# Tuning an antibody against a FAS1-like dehydratase domain

The target, a bacterial FAS1-like dehydratase domain-containing protein: MGERRVDVSELKEKWTGWTFDEVRFEIEAEALSEFSLACGETVPRYTDPNDSDFQAAPSYAARFHGRRQMPEGFPVDLATSFDGGKSVEWKAPIRPGDSVVARSHIHDIFEKTGRSGGMMFIVHRMEFSNQDDQLVAIVDWKMIQKLK

The starting antibody Fv: VH: DVQLQESGPSLVKPSQTLSLTCSVTGDSISDGFWSWIRKFPGNRLEYMGYVAYDGNTYYNPSLKSRISITRDTSKNQYYLDLNSVTTEDTATYYCANLNRYYWGQGTLVTVSA VL: DIVLTQSPATLSVTPGNSVSLSCRASQSVSTNLHWYQQKSHESPRLLIKYASQLASGIPSRFSGSGSGTDFTLSINSVETEDFGMYFCQQQQPKPPTFGGGTKLEIK

Predicted complex (target, then binder):
Amino acid sequence: MGERRVDVSELKEKWTGWTFDEVRFEIEAEALSEFSLACGETVPRYTDPNDSDFQAAPSYAARFHGRRQMPEGFPVDLATSFDGGKSVEWKAPIRPGDSVVARSHIHDIFEKTGRSGGMMFIVHRMEFSNQDDQLVAIVDWKMIQKLK
Amino acid sequence: DVQLQESGPSLVKPSQTLSLTCSVTGDSISDGFWSWIRKFPGNRLEYMGYVAYDGNTYYNPSLKSRISITRDTSKNQYYLDLNSVTTEDTATYYCANLNRYYWGQGTLVTVSA
Amino acid sequence: DIVLTQSPATLSVTPGNSVSLSCRASQSVSTNLHWYQQKSHESPRLLIKYASQLASGIPSRFSGSGSGTDFTLSINSVETEDFGMYFCQQQQPKPPTFGGGTKLEIK
């Protein structure tokens, strides 16, 4: 028996799986250093471009999240949804001179029962790969939609 | 650096199950969506289905109950089983990841008595 | 299923001339349309992603345009290595579908 309201399993089957957006970023030493210093980082490998292991600070991937979109026709009402947070998983260092591509897909759609009824979670995943096609970071953003 | 390689028999008899293996190197099948696609004589391509990072599958409705896609993450391999084949299933079979634009070289499978 | 109709089926061209290949979708796919080249006995090679974005390592003589239902792949000054099959592909909504292809051949 199918529910006459939103069928979360059907949405998951229909809308997960496919990358719908790609954005390329060129990684510059000054940008990495400026970000780390603005965040109060003091460790030389994150702040000093001359450090032999100079690389992006762990929080740097969050800087890339500013172009998130949903696929055209995706049935979500942004006005009635709210931010469920984001998480970052490092896979490899990001270094000056890297060319990083962020690929977005709907990773998962699932339901949880909360105190005020059912809620649908939509996990927007960005996968970041460098110029050698090596995965360097994963950023998940959760959007929450009330089911009423 | 990522390679997808199809393997399996090149000849299958009608009514049997066509079984293929995709071996992946340079990336882990524990992440992403891993597909089978076939090209018929005459160059028509058909998407068959995927197995996802969580083990869930999607199958093209055109293949319905005939298709099964499974995986073995410890071997970094995923598999195609196509049941009850006919000569209409003669095609070059590809493993692919459409989100990363990876394609294998393809393997021709002929279905013939 | 989304039907992708490519035209022409075959296109004969002298190297150095420019060509345009058409892909028409049966319903809107926005810009979620990709172009591939496939030569005999090779795997497909991505040329254009998302209607107009040149894929890594692809010569700038290739370009793509269009949105919605009408898409064009252009090759400016065709070179001998460009002969082969070209097909368009969409993947949202499911299932992914492919165009019937355009064969680019020397004439």
């Amino acid at each position: 028996m199918g529910e006459r309201r939103v069928d979360v399993s059907e949405l998951k089957e229909k809308w997960t799986g496919w990358t719908f957006d790609e954005v390329r970023f060129e990684i510059e030493a000054e940008a990495l250093s400026e970000f780390s210093l603005a965040c109060g980082e003091t460790v030389p490998r994150y702040t000093d471009p001359n450090d032999s292991d100079f690389q992006a600070a762990p929080s740097y991937a969050a800087r890339f999240h500013g172009r998130r979109q949903m696929p055209e026709g995706f049935p979500v009402d942004l006005a009635t949804s709210f931010d469920g947070g984001k998480s970052v998983e490092w896979k490899a260092p990001i270094r000056p001179g890297d060319s990083v591509v962020a690929r977005s897909h709907i990773h998962d759609i699932f339901e949880k029962t909360g105190r005020s009824g059912g809620m649908m979670f939509i996990v927007h995943r960005m996968e970041f790969s460098n110029q050698d096609d090596q995965l360097v970071a994963i950023v998940d953003w959760k959007m929450i939609q009330k089911l009423k | 650096d990522v390679q997808l390689q199809e393997s399996g028999p090149s000849l299958v008899k009608p009514s049997q199950t066509l079984s293929l293996t995709c071996s992946v190197t340079g990336d882990s099948i524990s992440d992403g969506f891993w597909s089978w696609i076939r090209k018929f004589p005459g160059n028509r391509l058909e998407y068959m289905g995927y197995v996802a990072y969580d083990g869930n599958t999607y199958y093209n409705p055109s293949l319905k109950s005939r298709i099964s896609i499974t995986r073995d993450t410890s071997k970094n391999q995923y598999y195609l089983d196509l049941n009850s084949v006919t000569t209409e299933d003669t095609a070059t079979y590809y493993c692919a990841n459409l989100n990363r634009y990876y394609w294998g070289q393809g393997t021709l499978v002929t279905v013939s008595a | 299923d989304i039907v992708l109709t490519q035209s022409p089926a075959t296109l004969s061209v002298t190297p150095g001339n420019s060509v345009s290949l058409s892909c028409r979708a049966s319903q809107s796919v926005s810009t979620n349309l990709h172009w591939y080249q496939q030569k005999s006995h090779e795997s497909p090679r991505l040329l254009i992603k998302y209607a107009s974005q040149l894929a890594s390592g692809i010569p700038s003589r290739f370009s793509g345009s269009g949105s919605g239902t009408d898409f064009t792949l252009s090759i400016n000054s065709v070179e001998t290595e460009d002969f082969g099959m070209y097909f368009c592909q969409q993947q949202q909504p499911k299932p992914p579908t492919f165009g019937g292809g355009t064969k680019l051949e020397i004439k």

The target site runs from a helix (Lys12 to Trp15) through a loop (Thr16 to Thr19) into a strand (Phe20 to Glu22). It also includes strand residues such as Arg103, His105 and His107, and loop residues such as Glu72 and Asp133.

Antibody residues are marked HC (heavy chain) or LC (light chain), and unmarked residues belong to the target. Numbering is sequential along each chain. All structures and changes in binding here are computed, not measured. Each step mutates the template, meaning the best design so far.

## 1. HC Asp31His + HC Phe33Tyr

In CDR-H1, HC Asp31 grazes Arg125, while HC Phe33 rests against Gly17 and His105. True or false: this pair weakens binding.

Prediction: False, binding becomes much stronger, and this is the new template. HC His31 brushes Lys91, and HC Tyr33 keeps the old ring's partners. Elsewhere, HC Arg100 gains packing against Arg103 and a salt bridge to Asp133. The interface may settle better overall, but neither mutation can be credited alone.

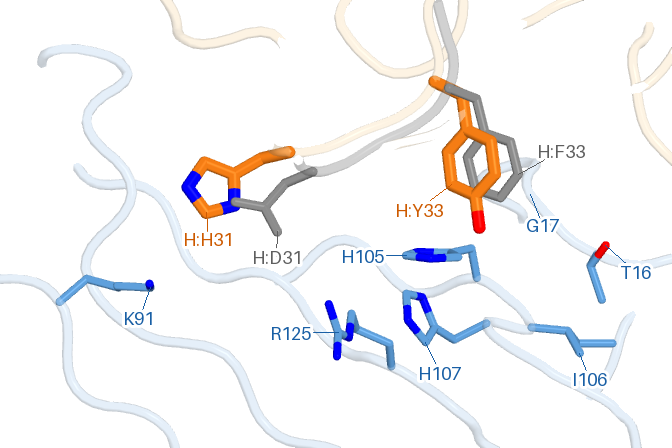
HC Asp31His + HC Phe33Tyr near Gly17, Lys91, His105 and Arg125, with old side chains gray, new ones orange and target residues blue. These views use one predicted model apiece and draw its polar contacts as dashes; a bond that most other predictions lack is treated as absent in the text.

## 2. HC Arg100Asn + LC Gln91Ser

HC Arg100 pairs with Asp133 and lies against Arg103 despite their like charges. LC Gln91 touches Trp18 and hydrogen-bonds to it through its own backbone. How would these mutations change engagement?

Prediction: They weaken it greatly, and no reliable binding pose emerges. Losing the salt bridge and shortening both side chains may remove too much support.

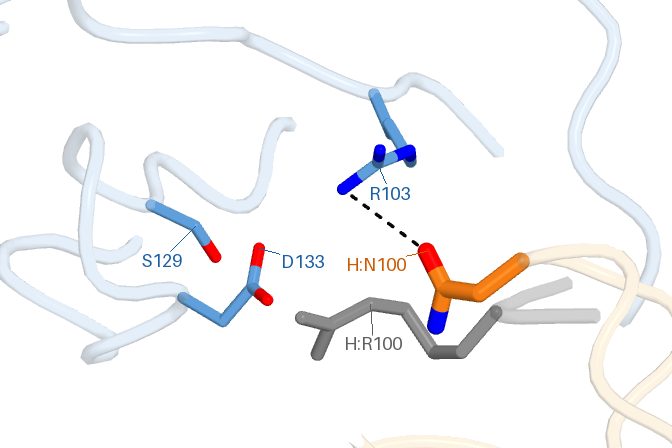
HC Arg100Asn beside Arg103, Ser129 and Asp133.

## 3. HC Arg100Phe + LC Pro96Asp

HC Arg100, the partner of Asp133, now changes alongside LC Pro96, which sits against Trp18. How would you describe the impact on binding?

Prediction: Strongly negative, most likely. The antibody cannot be placed with confidence. Phenylalanine cannot form a salt bridge, and aspartate puts a charge beside Trp18's ring, so either could be responsible.

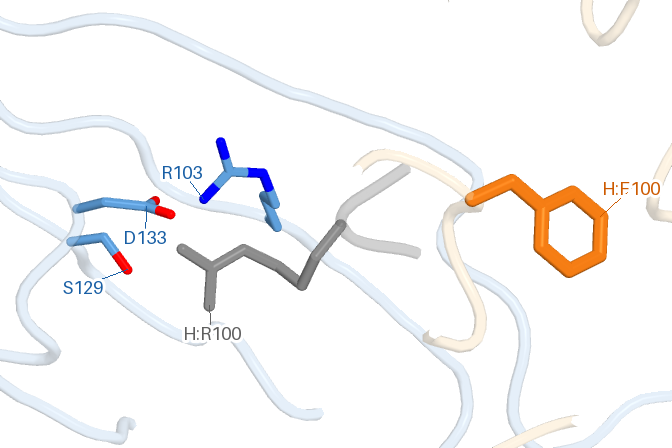
HC Arg100Phe, overlaid on the template's pose, near Arg103 and Asp133.

## 4. HC Tyr53His

HC Tyr53, in CDR-H2, leans on His107 and hydrogen-bonds to it. Will histidine let the antibody engage more strongly?

Prediction: Yes, more strongly, and the mutation joins the template. HC His53 makes the same kinds of contact. The smaller ring may fit more comfortably, though the contacts alone do not explain the gain.

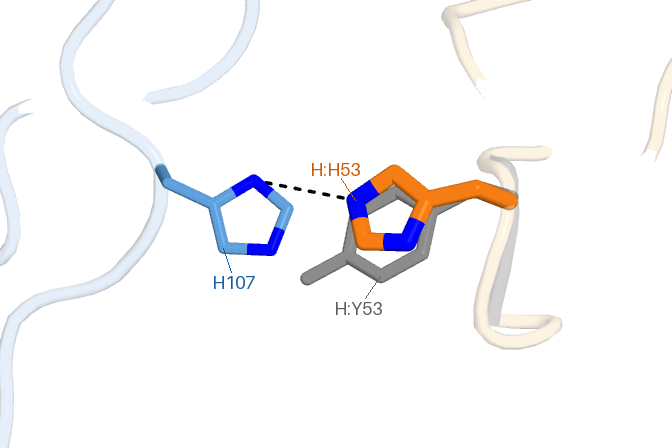
HC Tyr53His next to His107.

## 5. LC Ser30Arg + LC Gln92Arg

LC Ser30 hydrogen-bonds to Glu72. LC Gln92 touches Trp15 and hydrogen-bonds to Lys14's backbone. True or false: these arginines make a weaker binder.

Prediction: True, a much weaker one. LC Arg30 forms a salt bridge with Glu72, and LC Arg92 lies against Trp15 and Trp18. However, the Lys14 bond disappears, as does the bond from LC Gln91 to Trp18. That disturbance plausibly outweighs the new charge pair.

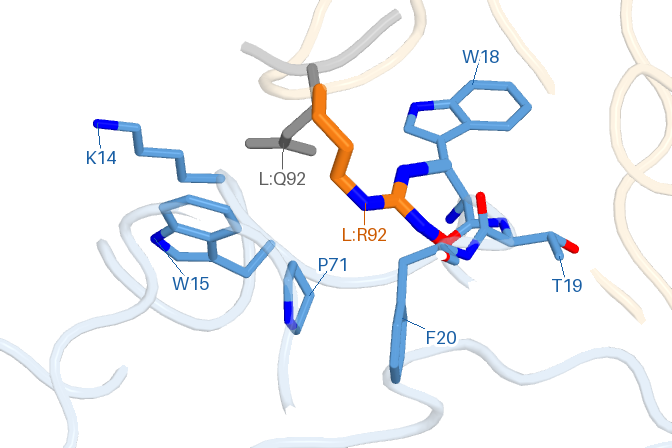
LC Gln92Arg among Lys14, Trp15 and Trp18.

## 6. LC Lys49Tyr + LC Lys94Leu

Framework residue LC Lys49 forms a salt bridge with Glu22. LC Lys94 lies along Trp18 and hydrogen-bonds to the backbone of Glu13 and Thr16. How would replacing both change engagement?

Prediction: It weakens engagement sharply, leaving the pose uncertain. Tyrosine lacks the charge and leucine's side chain cannot hydrogen-bond, so both polar anchors are probably lost.

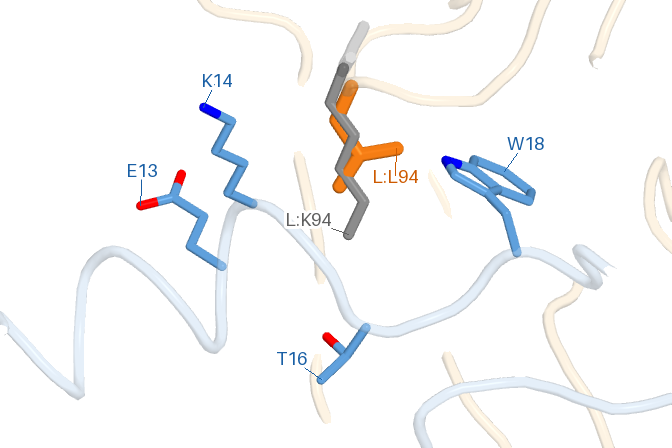
LC Lys94Leu, overlaid on the template's pose, near Glu13, Thr16 and Trp18.

## 7. HC Tyr50Gln

HC Tyr50, in CDR-H2, presses against Trp18. How would you describe the impact of glutamine here?

Prediction: Very negative, most likely. HC Gln50 still reaches Trp18, and HC Arg100 gains a hydrogen bond to Ser129. A flexible, polar amide seems a poor substitute for a broad aromatic surface against tryptophan.

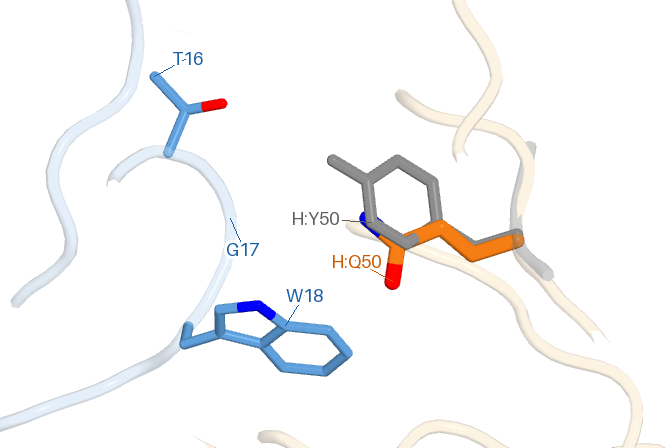
HC Tyr50Gln beside Thr16, Gly17 and Trp18.

## 8. LC Asn32Ser + LC Gln53Thr

Neither LC Asn32 in CDR-L1 nor LC Gln53 in CDR-L2 consistently touches the target. Will smaller side chains strengthen engagement?

Prediction: Yes, and both are carried forward. Neither new residue makes lasting contact, but HC Tyr33 gains a hydrogen bond to His105. The benefit is presumably indirect, perhaps a shift in how the antibody sits.

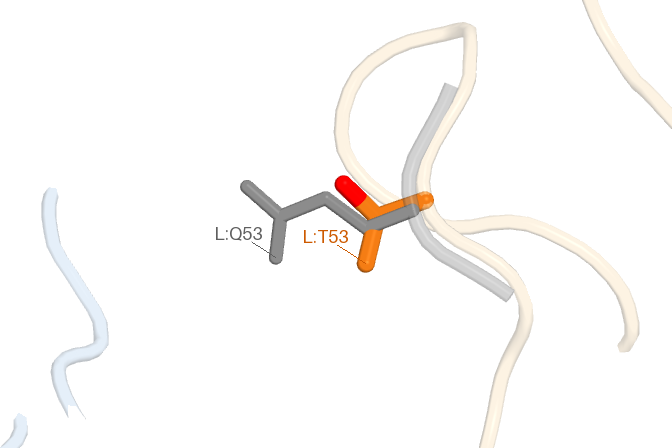
LC Gln53Thr, with no target residue close enough to draw.

## 9. HC Tyr33Phe + LC Gln91Asn

HC Tyr33 touches Gly17 and hydrogen-bonds to His105, while LC Gln91 holds Trp18. True or false: this pair weakens binding.

Prediction: True, it becomes weaker. LC Asn91 preserves the Trp18 contacts and HC His31 picks up Ile138, but HC Phe33 packs without bonding to His105. The missing hydroxyl is a likely cause, consistent with step 1, although neither step isolates it.

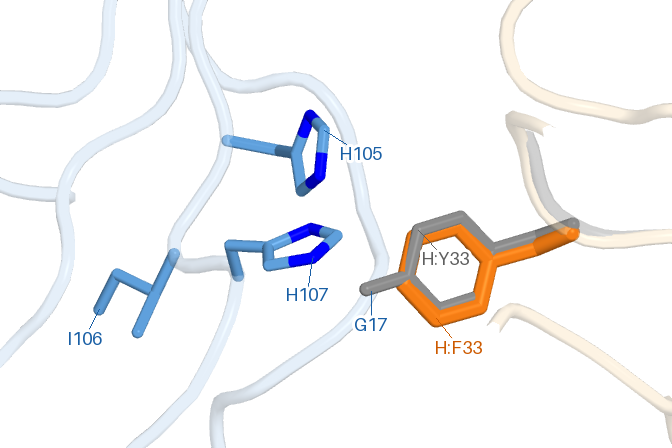
HC Tyr33Phe near Gly17 and His105.

## 10. LC Pro93Leu

LC Pro93, in CDR-L3, has no persistent target partner. How would leucine change engagement?

Prediction: It leaves engagement about the same, so the template stays. LC Leu93 meets Lys14 and Trp15, and its neighbors gain bonds to the backbones of Lys14 and Glu72. Meanwhile, LC Gln91 loses its bond to Trp18, LC Gln92 its bond to Lys14, and LC Lys49 its packing against Glu22. Gains and losses appear to cancel.

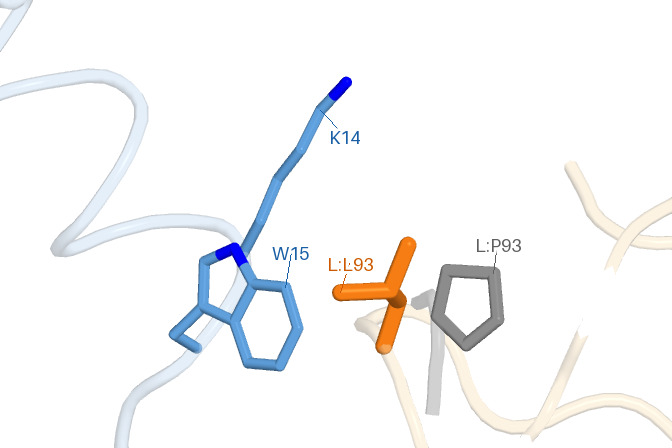
LC Pro93Leu beside Lys14 and Trp15.

## 11. HC Tyr33Val + HC Arg100Lys

HC Tyr33 bonds to His105, and HC Arg100 pairs with Asp133. How would you describe the impact of changing both?

Prediction: Heavily negative, most likely. HC Val33 touches Gly17 and Trp18 but leaves His105. HC Lys100 still meets Arg103 but lacks the salt bridge, and LC Tyr50 loses its bond to Glu22. Positive charge alone apparently does not secure Asp133.

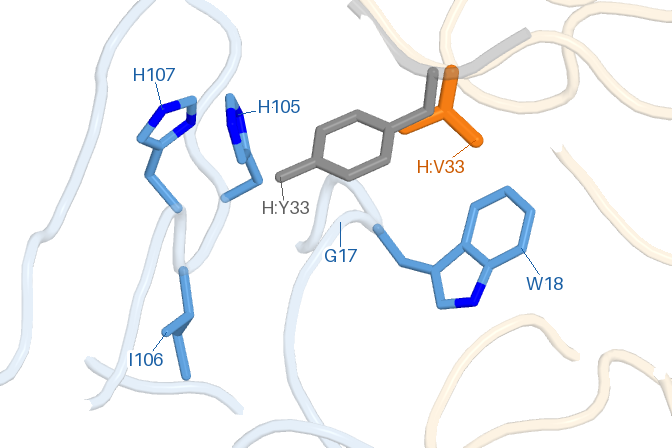
HC Tyr33Val near Gly17, Trp18 and His105.

## 12. HC Tyr101Ala + LC Pro96Tyr

HC Tyr101, in CDR-H3, hydrogen-bonds to Glu22, and LC Pro96 borders Trp18. Will this pair let the antibody engage more strongly?

Prediction: No, far less strongly, and without a dependable pose. Alanine gives up the hydroxyl that reaches Glu22, while the bulky new tyrosine may crowd Trp18.

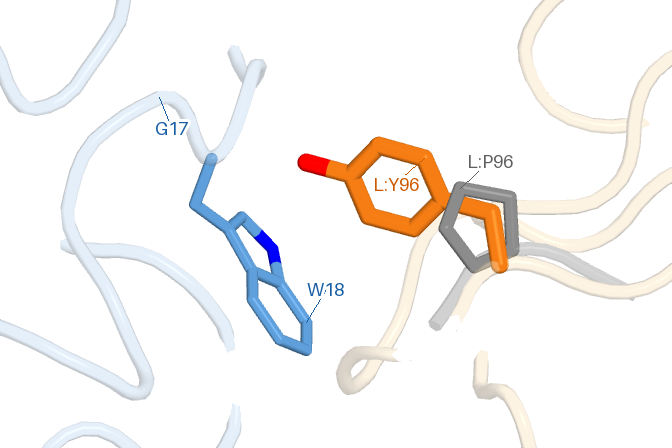
LC Pro96Tyr next to Gly17 and Trp18.

## 13. HC Tyr50Leu + LC Pro96Ala

HC Tyr50 and LC Pro96 both flank Trp18. True or false: these smaller nonpolar residues weaken binding.

Prediction: True, it weakens. HC Leu50 stays against Trp18, but LC Ala96 only skims it. LC Gln92 and LC Pro93 gain packing, while hydrogen bonds from LC Tyr50 to Glu22 and LC Gln92 to Lys14 vanish. The pocket around Trp18 probably fits less snugly.

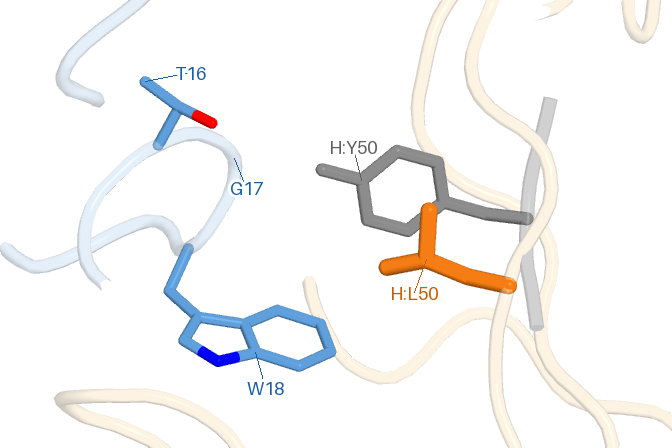
HC Tyr50Leu beside Thr16, Gly17 and Trp18.

## 14. LC Tyr50Arg + LC Lys94Leu

LC Tyr50 rests on Phe20 and Glu22, hydrogen-bonding to Glu22 and Thr19's backbone. LC Lys94 holds the backbone of Glu13 and Thr16. How would these mutations change engagement?

Prediction: They weaken it severely, and the complex has no trustworthy arrangement. LC Lys94Leu is a suspect, since it also appears in step 6, but losing the aromatic ring could matter as much.

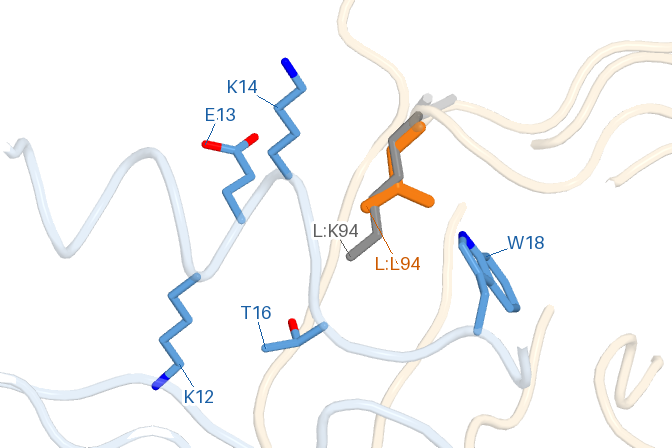
LC Lys94Leu, overlaid on the template's pose, near Lys12, Glu13, Thr16 and Trp18.

## 15. HC Leu98Tyr + HC Tyr102Thr

In CDR-H3, HC Leu98 nestles against Trp18, while HC Tyr102 just brushes Asp133. How would you describe this pair's impact?

Prediction: Strongly negative, most likely. No convincing pose is found. Tyrosine may be too large for the space beside Trp18, though the threonine could also contribute.

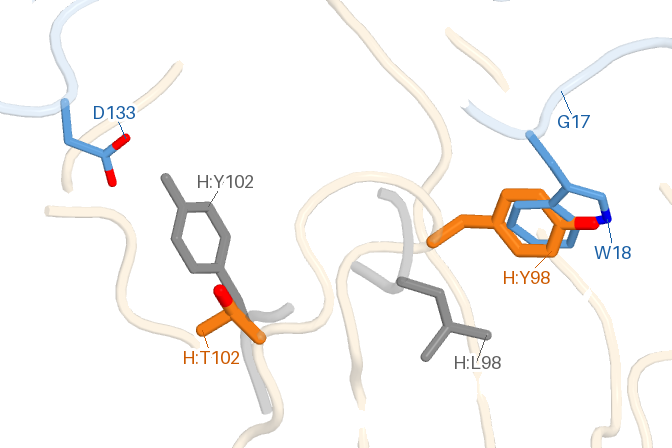
HC Leu98Tyr + HC Tyr102Thr, overlaid on the template's pose, near Gly17, Trp18 and Asp133.

## What this target wants

The best design comes from step 8 and is predicted to bind far better than the start. It carries HC Asp31His + HC Phe33Tyr + HC Tyr53His + LC Asn32Ser + LC Gln53Thr.

Its sequence: VH: DVQLQESGPSLVKPSQTLSLTCSVTGDSISHGYWSWIRKFPGNRLEYMGYVAHDGNTYYNPSLKSRISITRDTSKNQYYLDLNSVTTEDTATYYCANLNRYYWGQGTLVTVSA VL: DIVLTQSPATLSVTPGNSVSLSCRASQSVSTSLHWYQQKSHESPRLLIKYASTLASGIPSRFSGSGSGTDFTLSINSVETEDFGMYFCQQQQPKPPTFGGGTKLEIK

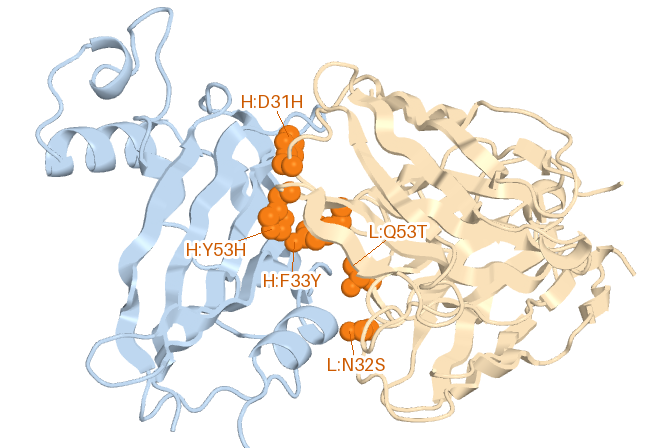
The final complex, with the target pale blue, the antibody pale orange and side chains that differ from the start as orange spheres.

The predictions favor a close-fitting pocket around Trp18, lined by HC Tyr47, HC Tyr50, HC Leu98, LC Gln91, LC Lys94 and LC Pro96. The clearest preference is for the aromatic ring of HC Tyr50. HC Asn99, never varied, adds hydrogen bonds to the backbone of Gly17 and Thr19.

Around that pocket, they favor rings that can hydrogen-bond: HC Tyr33 at His105, HC His53 at His107, and HC Tyr101 and LC Tyr50 at Glu22. They also favor keeping HC Arg100 paired with Asp133, LC Lys49 with Glu22, and the donors LC Gln92 and LC Lys94 against the target's backbone. Most of this evidence comes from paired mutations, so individual roles remain inferences.

The changes to avoid appear to be those that crowd, hollow out or add charge to the Trp18 pocket, or that sacrifice established polar bonds for extra contact.